# Mutating a minibinder against bacterial ribosome hibernation promoting factor

The target is bacterial ribosome hibernation promoting factor.

Target sequence: MQITISARHGHLSEGTQEKIREKVEKLRRIFDRLTAIEVTVDLENEDAPSLEIRASAEHAKDFVAANSAANVSTALDLVIPKIEQQLRKHKEKLTGHKQTSHKHIEMPGELGPATE

Starting binder: PLLFLRAPGARSPAFFRRNRDRFIRNFRVPRYRQRIFSFVRAAAARGNQAAIELLFDLVAAVPDDEVRDRARNFYVRRLGRSEADFRERLARRQ

Predicted starting complex, target first:
């Protein structure tokens, strides 16, 4: 799995990039068929940096989520659960929930914490 | 704890010098850091030299890669200064 971290309108130090890499690497534990993760940080708004994650897997559309927050670490923590939710939903489809539409069941408590 | 930022004259150079230790103390607290950071950067962007000096004091007081990255990006991109000058001024405080 390839992880790419880039920044627009600014630079990220090696230490900051390593922290981002460590957190996004864990997404593989949810869906081991991921081939690439692209993290893009936009630093144009000093008060509200934005962060996007694009996760790719063979035979699937990209899983994309983004958010802004008061700092990059917080934005990352807001985006990761959104990607995790998409990956879990895709994984459930692959494991053969082959019942008809009347069995469209969402598991209770699977909503990620979308807190501030 | 951050009510002092709402005082009259809170954008003056004298205000930043007089309250230097209070800014630093609150900047060490993660909950208050971003508001302090934004307030000081706004004054620095208007040419307030005391706010620029305080910015370096804040970065030196909190050894955090993201804090340093954001201060460096601001200093270079918003204030039009050099990365080498940023490193030199920060080094003098360490």
């Amino acid at each position: 799995m390839q992880i790419t971290i880039s920044a627009r309108h600014g630079h990220l130090s090696e230490g900051t990039q390593e922290k981002i890499r460590e957190k996004v690497e864990k997404l593989r534990r949810i869906f081991d068929r991921l081939t690439a993760i692209e993290v893009t940080v936009d630093l144009e708004n000093e008060d509200a940096p934005s962060l996007e994650i694009r996760a790719s897997a063979e035979h699937a559309k990209d899983f994309v989520a983004a958010n802004s927050a008061a700092n990059v670490s917080t934005a990352l923590d807001l985006v990761i659960p959104k990607i995790e939710q998409q990956l879990r939903k895709h994984k459930e489809k692959l494991t053969g929930h082959k019942q008809t539409s009347h069995k469209h069941i969402e598991m209770p408590g699977e909503l990620g914490p979308a807190t501030e | 704890p951050l009510l002092f930022l709402r005082a009259p004259g809170a954008r003056s150079p004298a205000f930043f010098r007089r309250n230097r230790d209070r800014f630093i103390r609150n900047f060490r607290v993660p909950r208050y850091r971003q508001r302090i950071f934004s307030f000081v950067r706004a004054a620095a962007a208007r040419g307030n030299q005391a706010a620029i000096e305080l910015l370096f004091d804040l970065v030196a007081a909190v050894p955090d890669d993201e804090v340093r990255d954001r201060a460096r990006n601001f200093y270079v991109r918003r204030l039009g200064r050099s990365e080498a000058d940023f490193r030199e001024r920060l080094a003098r405080r360490q």

Every structure and binding outcome here comes from prediction, and none has been measured.

## Candidate 1

The binder gets threonine in place of Ile52, a helix 3 residue with no lasting target contact, and phenylalanine in place of Arg72, which grazes target His11 and Ser13 from helix 4. Predicted binding improves greatly over the starting binder, and this becomes the baseline.

Phe72 rests against target His11, as binder Asn73 now does, while Thr52 stays out of contact. An aromatic ring suits a histidine neighbour and plausibly explains the gain, but other contacts shift too, and neither mutation is tested alone.

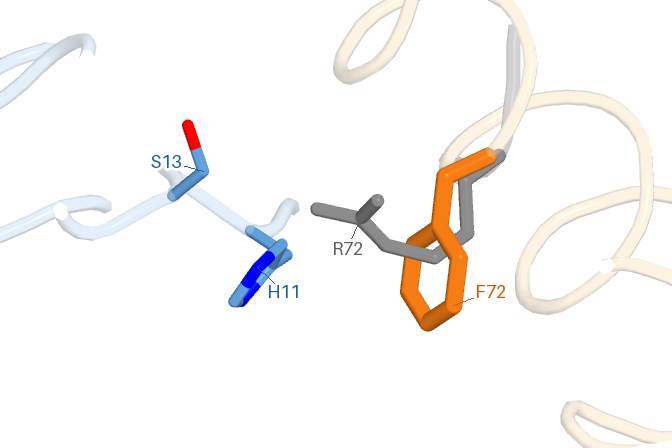
Phenylalanine in place of Arg72, with the old side chain gray, the new one orange, and target His11 and Ser13 blue. The close-ups each come from a single predicted structure, whose polar contacts are dashed; the text follows the consensus of the predictions, so the two can differ.

## Candidate 2

Helix 4 takes aspartate in place of Glu66 and tryptophan in place of Tyr75. Glu66 lies against target Asn71 and Val72 and hydrogen-bonds to the Val72 and Ser73 backbone and the Ser73 side chain; Tyr75 has no regular target partner. The computed binding call is a large loss, so the baseline stands.

No reliable bound arrangement emerges. Aspartate keeps the charge but may be too short for those hydrogen bonds, although the bulky tryptophan could also contribute.

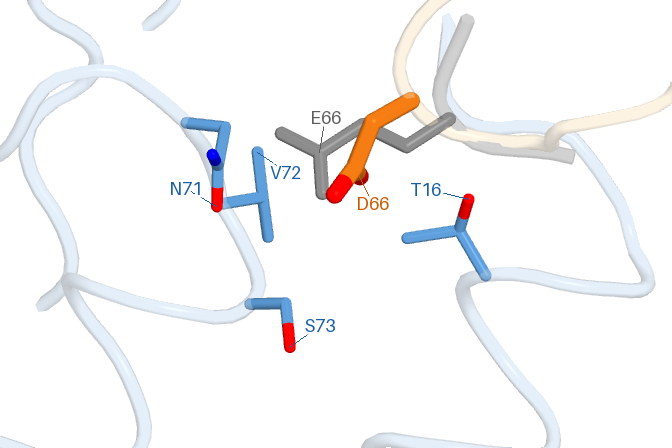
Aspartate in place of Glu66, beside target Thr16, Asn71, Val72 and Ser73.

## Candidate 3

This one puts proline in place of Arg70 and tyrosine in place of Phe74, both in helix 4. Arg70 hydrogen-bonds to the backbone of target Glu46 and Ala70, and Phe74 brushes Glu46. The pair appears highly detrimental to predicted binding and is dropped.

The complex is too uncertain to read contacts from. Proline lacks the amide hydrogen a helix needs, so distortion of helix 4 is a reasonable but unproven explanation.

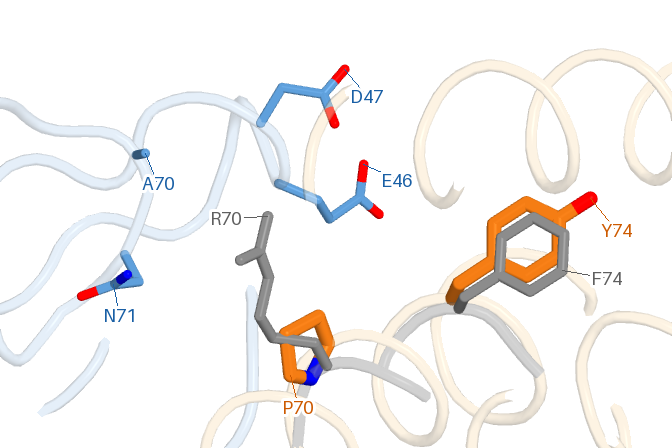
Proline in place of Arg70 and tyrosine in place of Phe74, near target Glu46, Asp47, Ala70 and Asn71.

## Candidate 4

Tyrosine goes in place of Asn73, a helix 4 residue that nestles against target Gly10 and His11 and hydrogen-bonds to the His11 backbone. Modelled binding deteriorates sharply, and Asn73 stays.

The binder no longer docks convincingly. Asparagine's small amide suits a close approach to backbone, where a large ring probably neither fits nor reproduces the hydrogen bond.

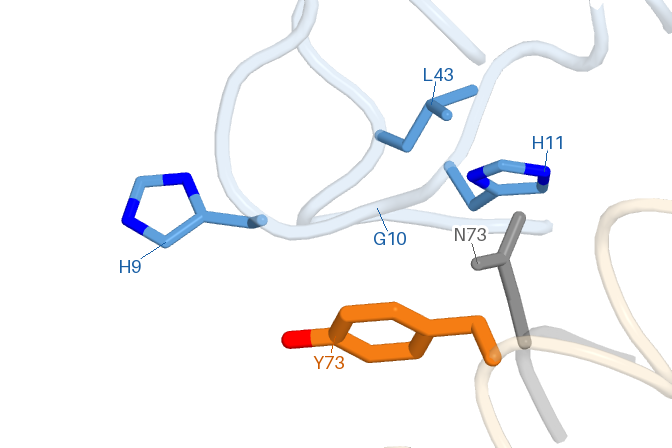
Tyrosine in place of Asn73, with target His9, Gly10, His11 and Leu43.

## Candidate 5

The mutations are threonine in place of Glu66, which engages target Asn71 through Ser73, and glutamine in place of Phe72, which leans on target His11. The predicted call is a large loss, and neither is kept.

There is no dependable model of the complex. Threonine lacks glutamate's reach and charge, and glutamine lacks the ring, so either could be responsible.

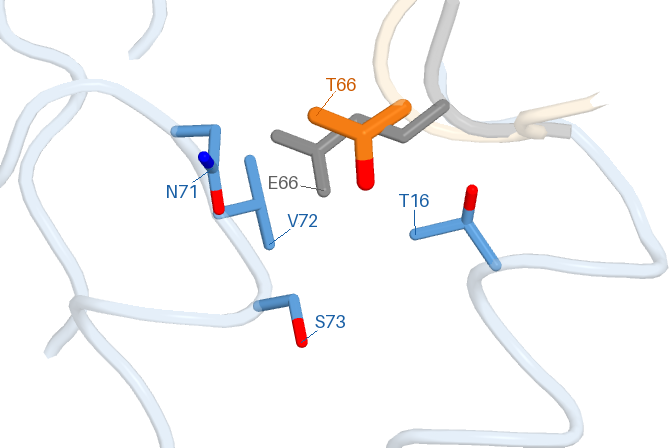
Threonine in place of Glu66, with target Thr16, Asn71, Val72 and Ser73.

## Candidate 6

At the start of helix 4, glutamate goes in place of Asp65, which touches target Gly15 and forms a salt bridge with target Lys19. The mutation appears detrimental to computed binding, so the baseline holds.

Glu65 still touches Gly15 and adds a hydrogen bond to target Ser13, but the salt bridge is gone. The longer side chain seems to carry the same charge to a less useful spot.

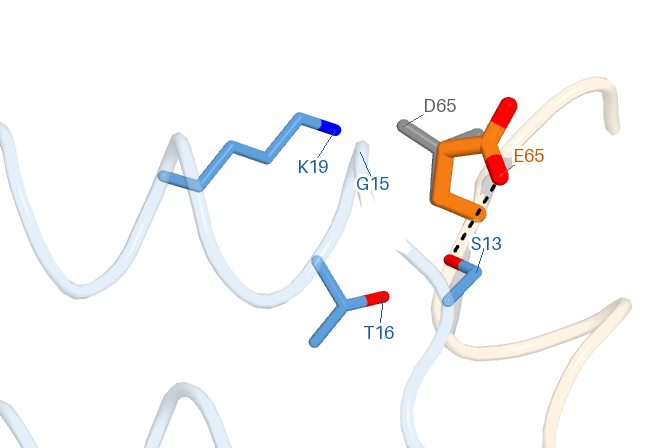
Glutamate in place of Asp65, near target Ser13, Gly15, Thr16 and Lys19.

## Candidate 7

Here proline goes in place of Asp65, the partner of target Gly15 and Lys19, and threonine in place of Val76, a helix 4 residue without a persistent target contact. Predicted binding improves, and both join the baseline.

Pro65 sits against target Gly15, Thr16 and Lys19, while Thr76 stays unengaged. Binder Asp64 takes over the Lys19 salt bridge, the Glu66 backbone hydrogen-bonds to target Thr16, and binder Arg77 bonds to the target His9 backbone. Proline is well tolerated at a helix's start and may steady this end, though its share of the gain is not isolated.

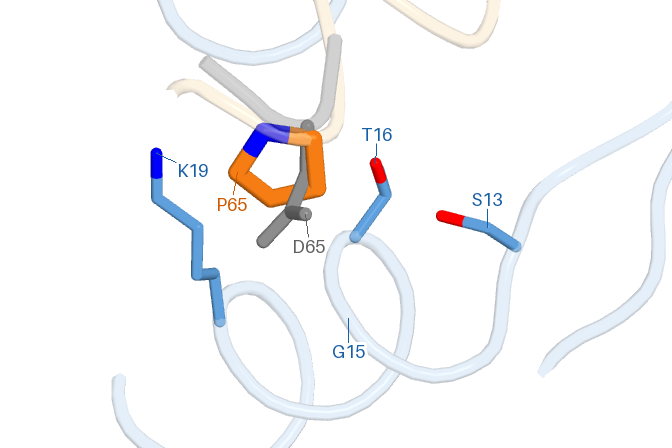
Proline in place of Asp65, near target Ser13, Gly15, Thr16 and Lys19.

## Candidate 8

The binder takes lysine in place of Arg70, currently hydrogen-bonded to the target Ala70 backbone, and leucine in place of Phe72, the neighbour of target His11. The modelled call is a large loss, and both are discarded.

The prediction cannot place the binder with confidence. Leucine may be a poor substitute for a flat ring against histidine, but lysine's effect cannot be separated out.

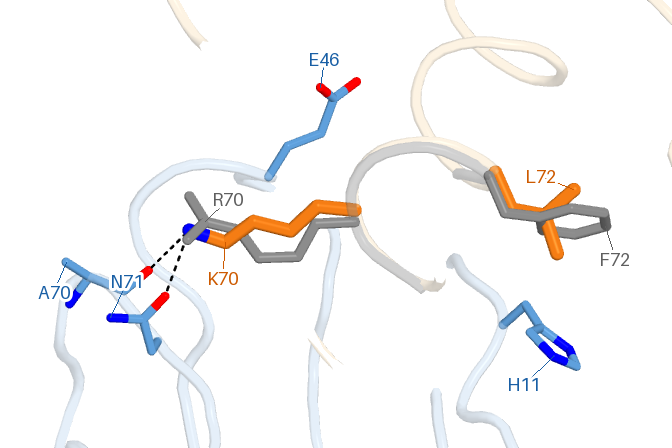
Lysine in place of Arg70 and leucine in place of Phe72, with target His11, Glu46, Ala70 and Asn71.

## Candidate 9

Proline goes in place of Gly9 in a binder loop, and glutamate in place of Arg35 in helix 2. Neither original residue holds a target contact. The pair appears inconsequential for predicted binding and is not carried forward.

The replacements also stay out of contact, which probably explains the indifference.

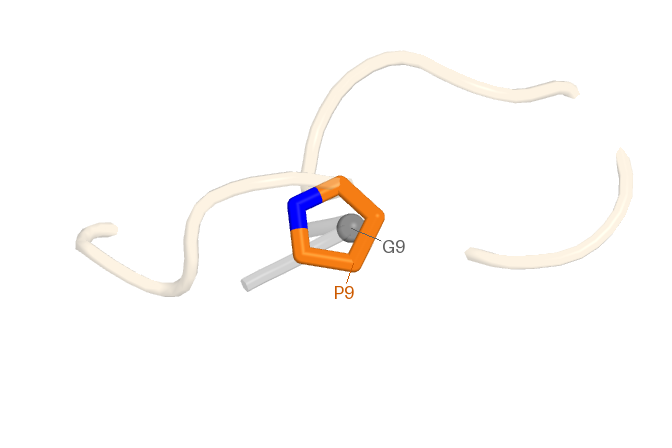
Proline in place of binder Gly9, with no target residue near enough to draw.

## Candidate 10

Glutamine goes in place of Arg70, which hydrogen-bonds to the target Ala70 backbone. Computed binding improves, making this the baseline.

Gln70 only skims target Ala70 and Asn71. Elsewhere, binder Gln34, Arg41 and Glu66 gain packing against target Asn71, Glu46 and Ser73 respectively, while Pro65 loses touch with target Thr16. A smaller, neutral, helix-friendly side chain may let its neighbours settle better, and arginine's hydrogen bond looks dispensable.

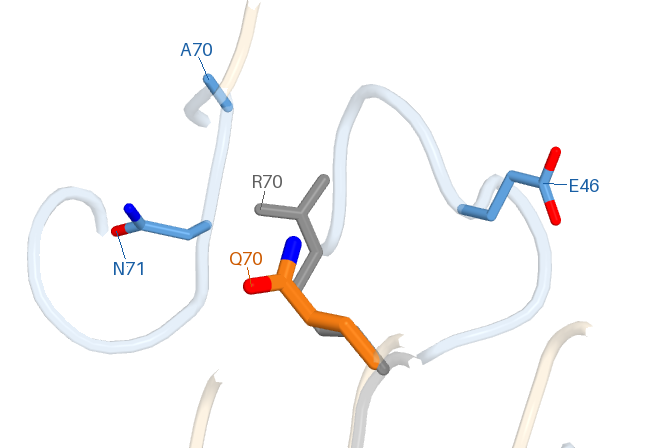
Glutamine in place of Arg70, near target Glu46, Ala70 and Asn71.

## Candidate 11

Arginine goes in place of Ala7, a binder loop residue off the interface. The predicted call is essentially no change, so Ala7 remains.

Arg7 finds no steady partner either, presumably because the target is too far away.

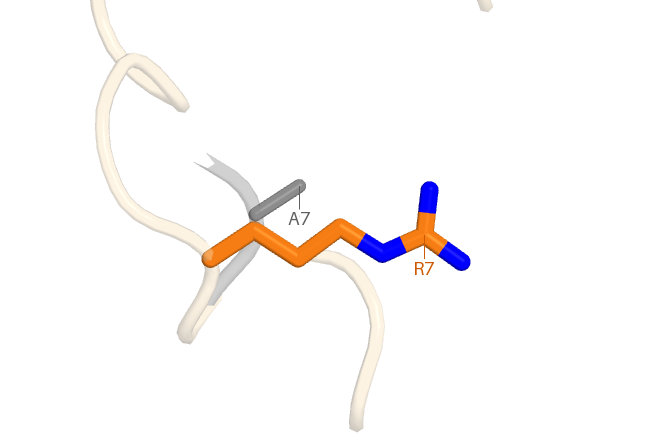
Arginine in place of binder Ala7, with no target residue close enough to show.

## Candidate 12

This candidate has phenylalanine in place of Glu66 and lysine in place of Phe74. Glu66 contacts target Thr16 and Asn71 through Ser73, whereas Phe74 just grazes target Glu46. Together they appear strongly detrimental to modelled binding, and the baseline stays.

No trustworthy docking results. A phenyl ring cannot make glutamate's side-chain hydrogen bonds, which is a likely cause, though Lys74 may add to the damage.

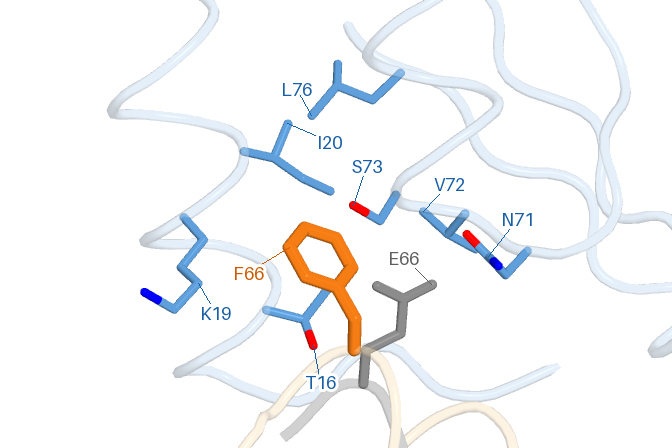
Phenylalanine in place of Glu66, among target residues including Thr16, Asn71, Val72 and Ser73.

## Candidate 13

Glutamine goes in place of Pro65, which rests on target Gly15, and threonine in place of Glu66, with its hydrogen bonds to target Thr16, Val72 and Ser73. Expected binding deteriorates greatly, and neither is retained.

The binder's position becomes uncertain. Each Glu66 replacement so far accompanies a large predicted loss, which suggests glutamate matters here, although each comes with a second mutation.

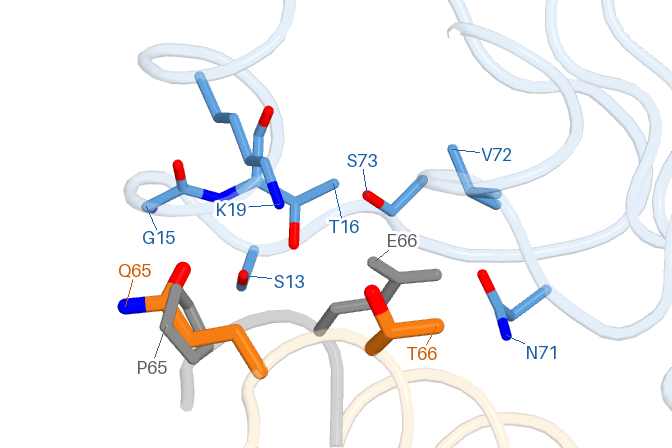
Glutamine in place of Pro65 and threonine in place of Glu66, near target Gly15, Thr16, Lys19, Val72 and Ser73.

## Candidate 14

Tyrosine goes in place of Arg78, the helix 4 residue salt-bridged to target Glu46. The computed call is a large loss, so Arg78 stays.

New contacts cannot be assigned reliably. Neutral tyrosine cannot replace the charge pairing, so this single mutation suggests that the salt bridge is important.

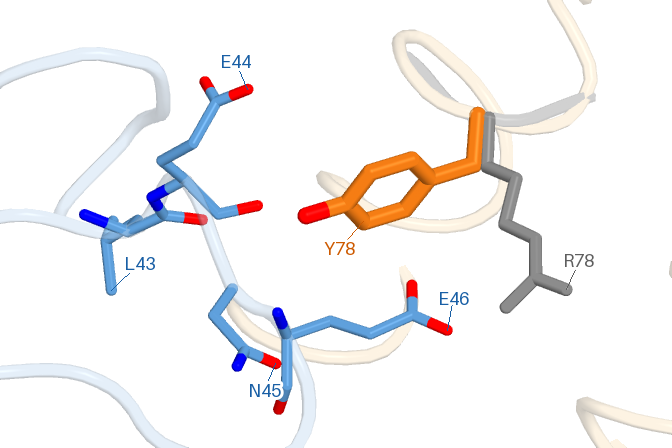
Tyrosine in place of Arg78, overlaid on the baseline pose beside target Leu43, Glu44, Asn45 and Glu46.

## Candidate 15

Helix 4 receives valine in place of Asn73 and leucine in place of Arg77. Asn73 lies against target Gly10 and His11, and Arg77 against target His9 and Gly10, each hydrogen-bonding to its histidine's backbone. The pair appears very detrimental to predicted binding and is set aside.

The model offers no convincing complex. Neither hydrocarbon side chain can hydrogen-bond, which probably makes them poor partners for this target loop, though their separate costs are unknown.

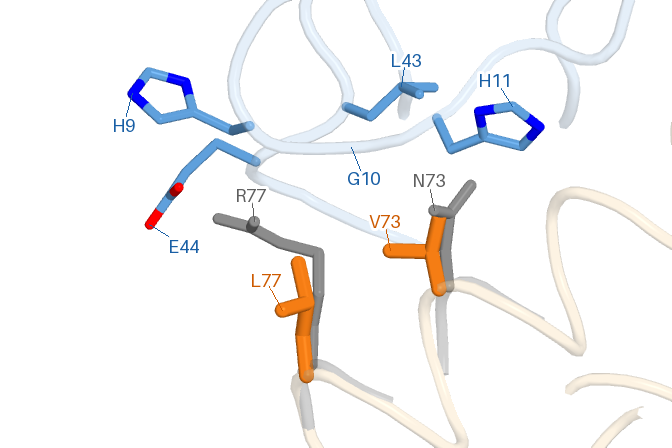
Valine in place of Asn73 and leucine in place of Arg77, overlaid on the baseline pose near target His9, Gly10 and His11.

## Candidate 16

In helix 5, arginine goes in place of Glu88, which has no stable target contact. Modelled binding remains comparable, and the baseline is unchanged.

Arg88 is equally unengaged, so the charge reversal is probably too remote to matter.

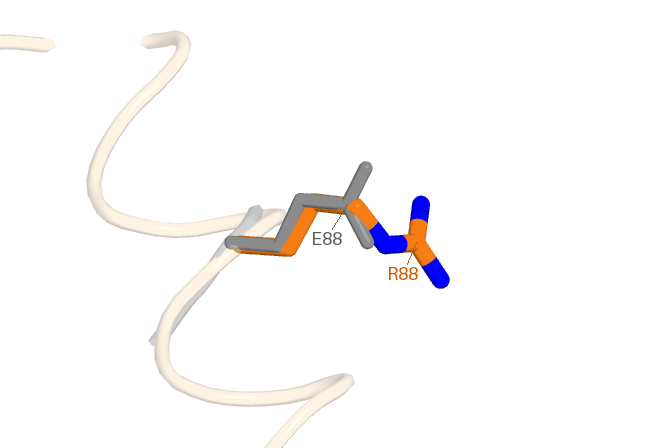
Arginine in place of Glu88, with no target residue within drawing range.

## Candidate 17

Arginine goes in place of Phe74, which lightly touches target Glu46. The predicted call is a loss, and Phe74 is kept.

Arg74 lies against Glu46 and forms a salt bridge with it, but Glu46 loses its bridge to binder Arg78 and its packing with binder Arg41. The new charge seems to compete for a partner that is already well served.

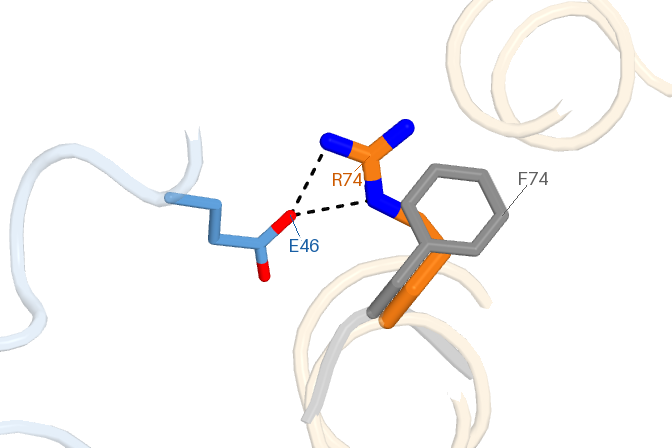
Arginine in place of Phe74, beside target Glu46.

## The resulting design and what the predictions favor

The best design is candidate 10, predicted to bind far better than the starting binder. It carries Thr52, Pro65, Gln70, Phe72 and Thr76.

Final sequence: PLLFLRAPGARSPAFFRRNRDRFIRNFRVPRYRQRIFSFVRAAAARGNQAATELLFDLVAAVPDPEVRDQAFNFYTRRLGRSEADFRERLARRQ

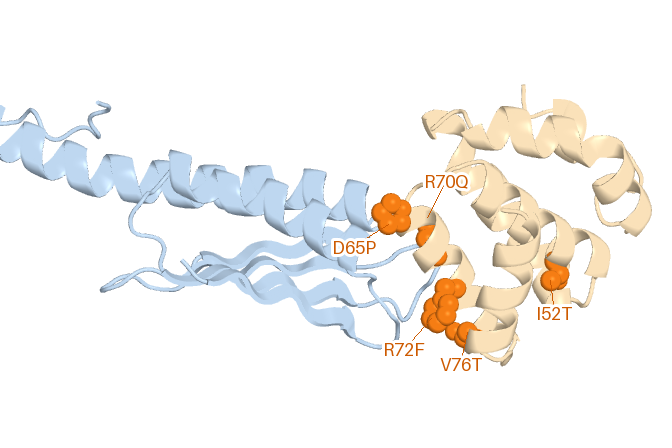
The whole final complex, with the target pale blue, the binder pale orange and side chains that differ from the start as orange spheres.

The predictions favor a largely polar interface carried by binder helix 4, with side chains sized to reach the target's backbone. Glu66 hydrogen-bonds to target Val72 and Ser73, Asn73 to target His11, and Arg77 to target His9. Binder Asp69 bonds to target Ser13 and Thr16, while helix 2 adds Gln34 against target Ala70 and Asn71, and Ser38 and Arg41 at target Asp47. These four binder positions are never mutated, so their preferences are untested.

Around that core, the favored design has an aromatic ring at 72 against target His11, glutamine at 70, and proline at 65 against target Gly15. A salt bridge sits at either end of the helix, from Asp64 to target Lys19 and from Arg78 to target Glu46.

Single mutations argue against a bulky ring at 73, tyrosine at 78, a longer acid at 65 and a competing positive charge at 74. Paired mutations argue, less directly, against replacing Glu66, removing the ring at 72, making 73 and 77 hydrophobic, or putting proline in the middle of helix 4. The changes tried at binder positions 7, 9, 35 and 88, which make no steady target contact, offer no predicted benefit.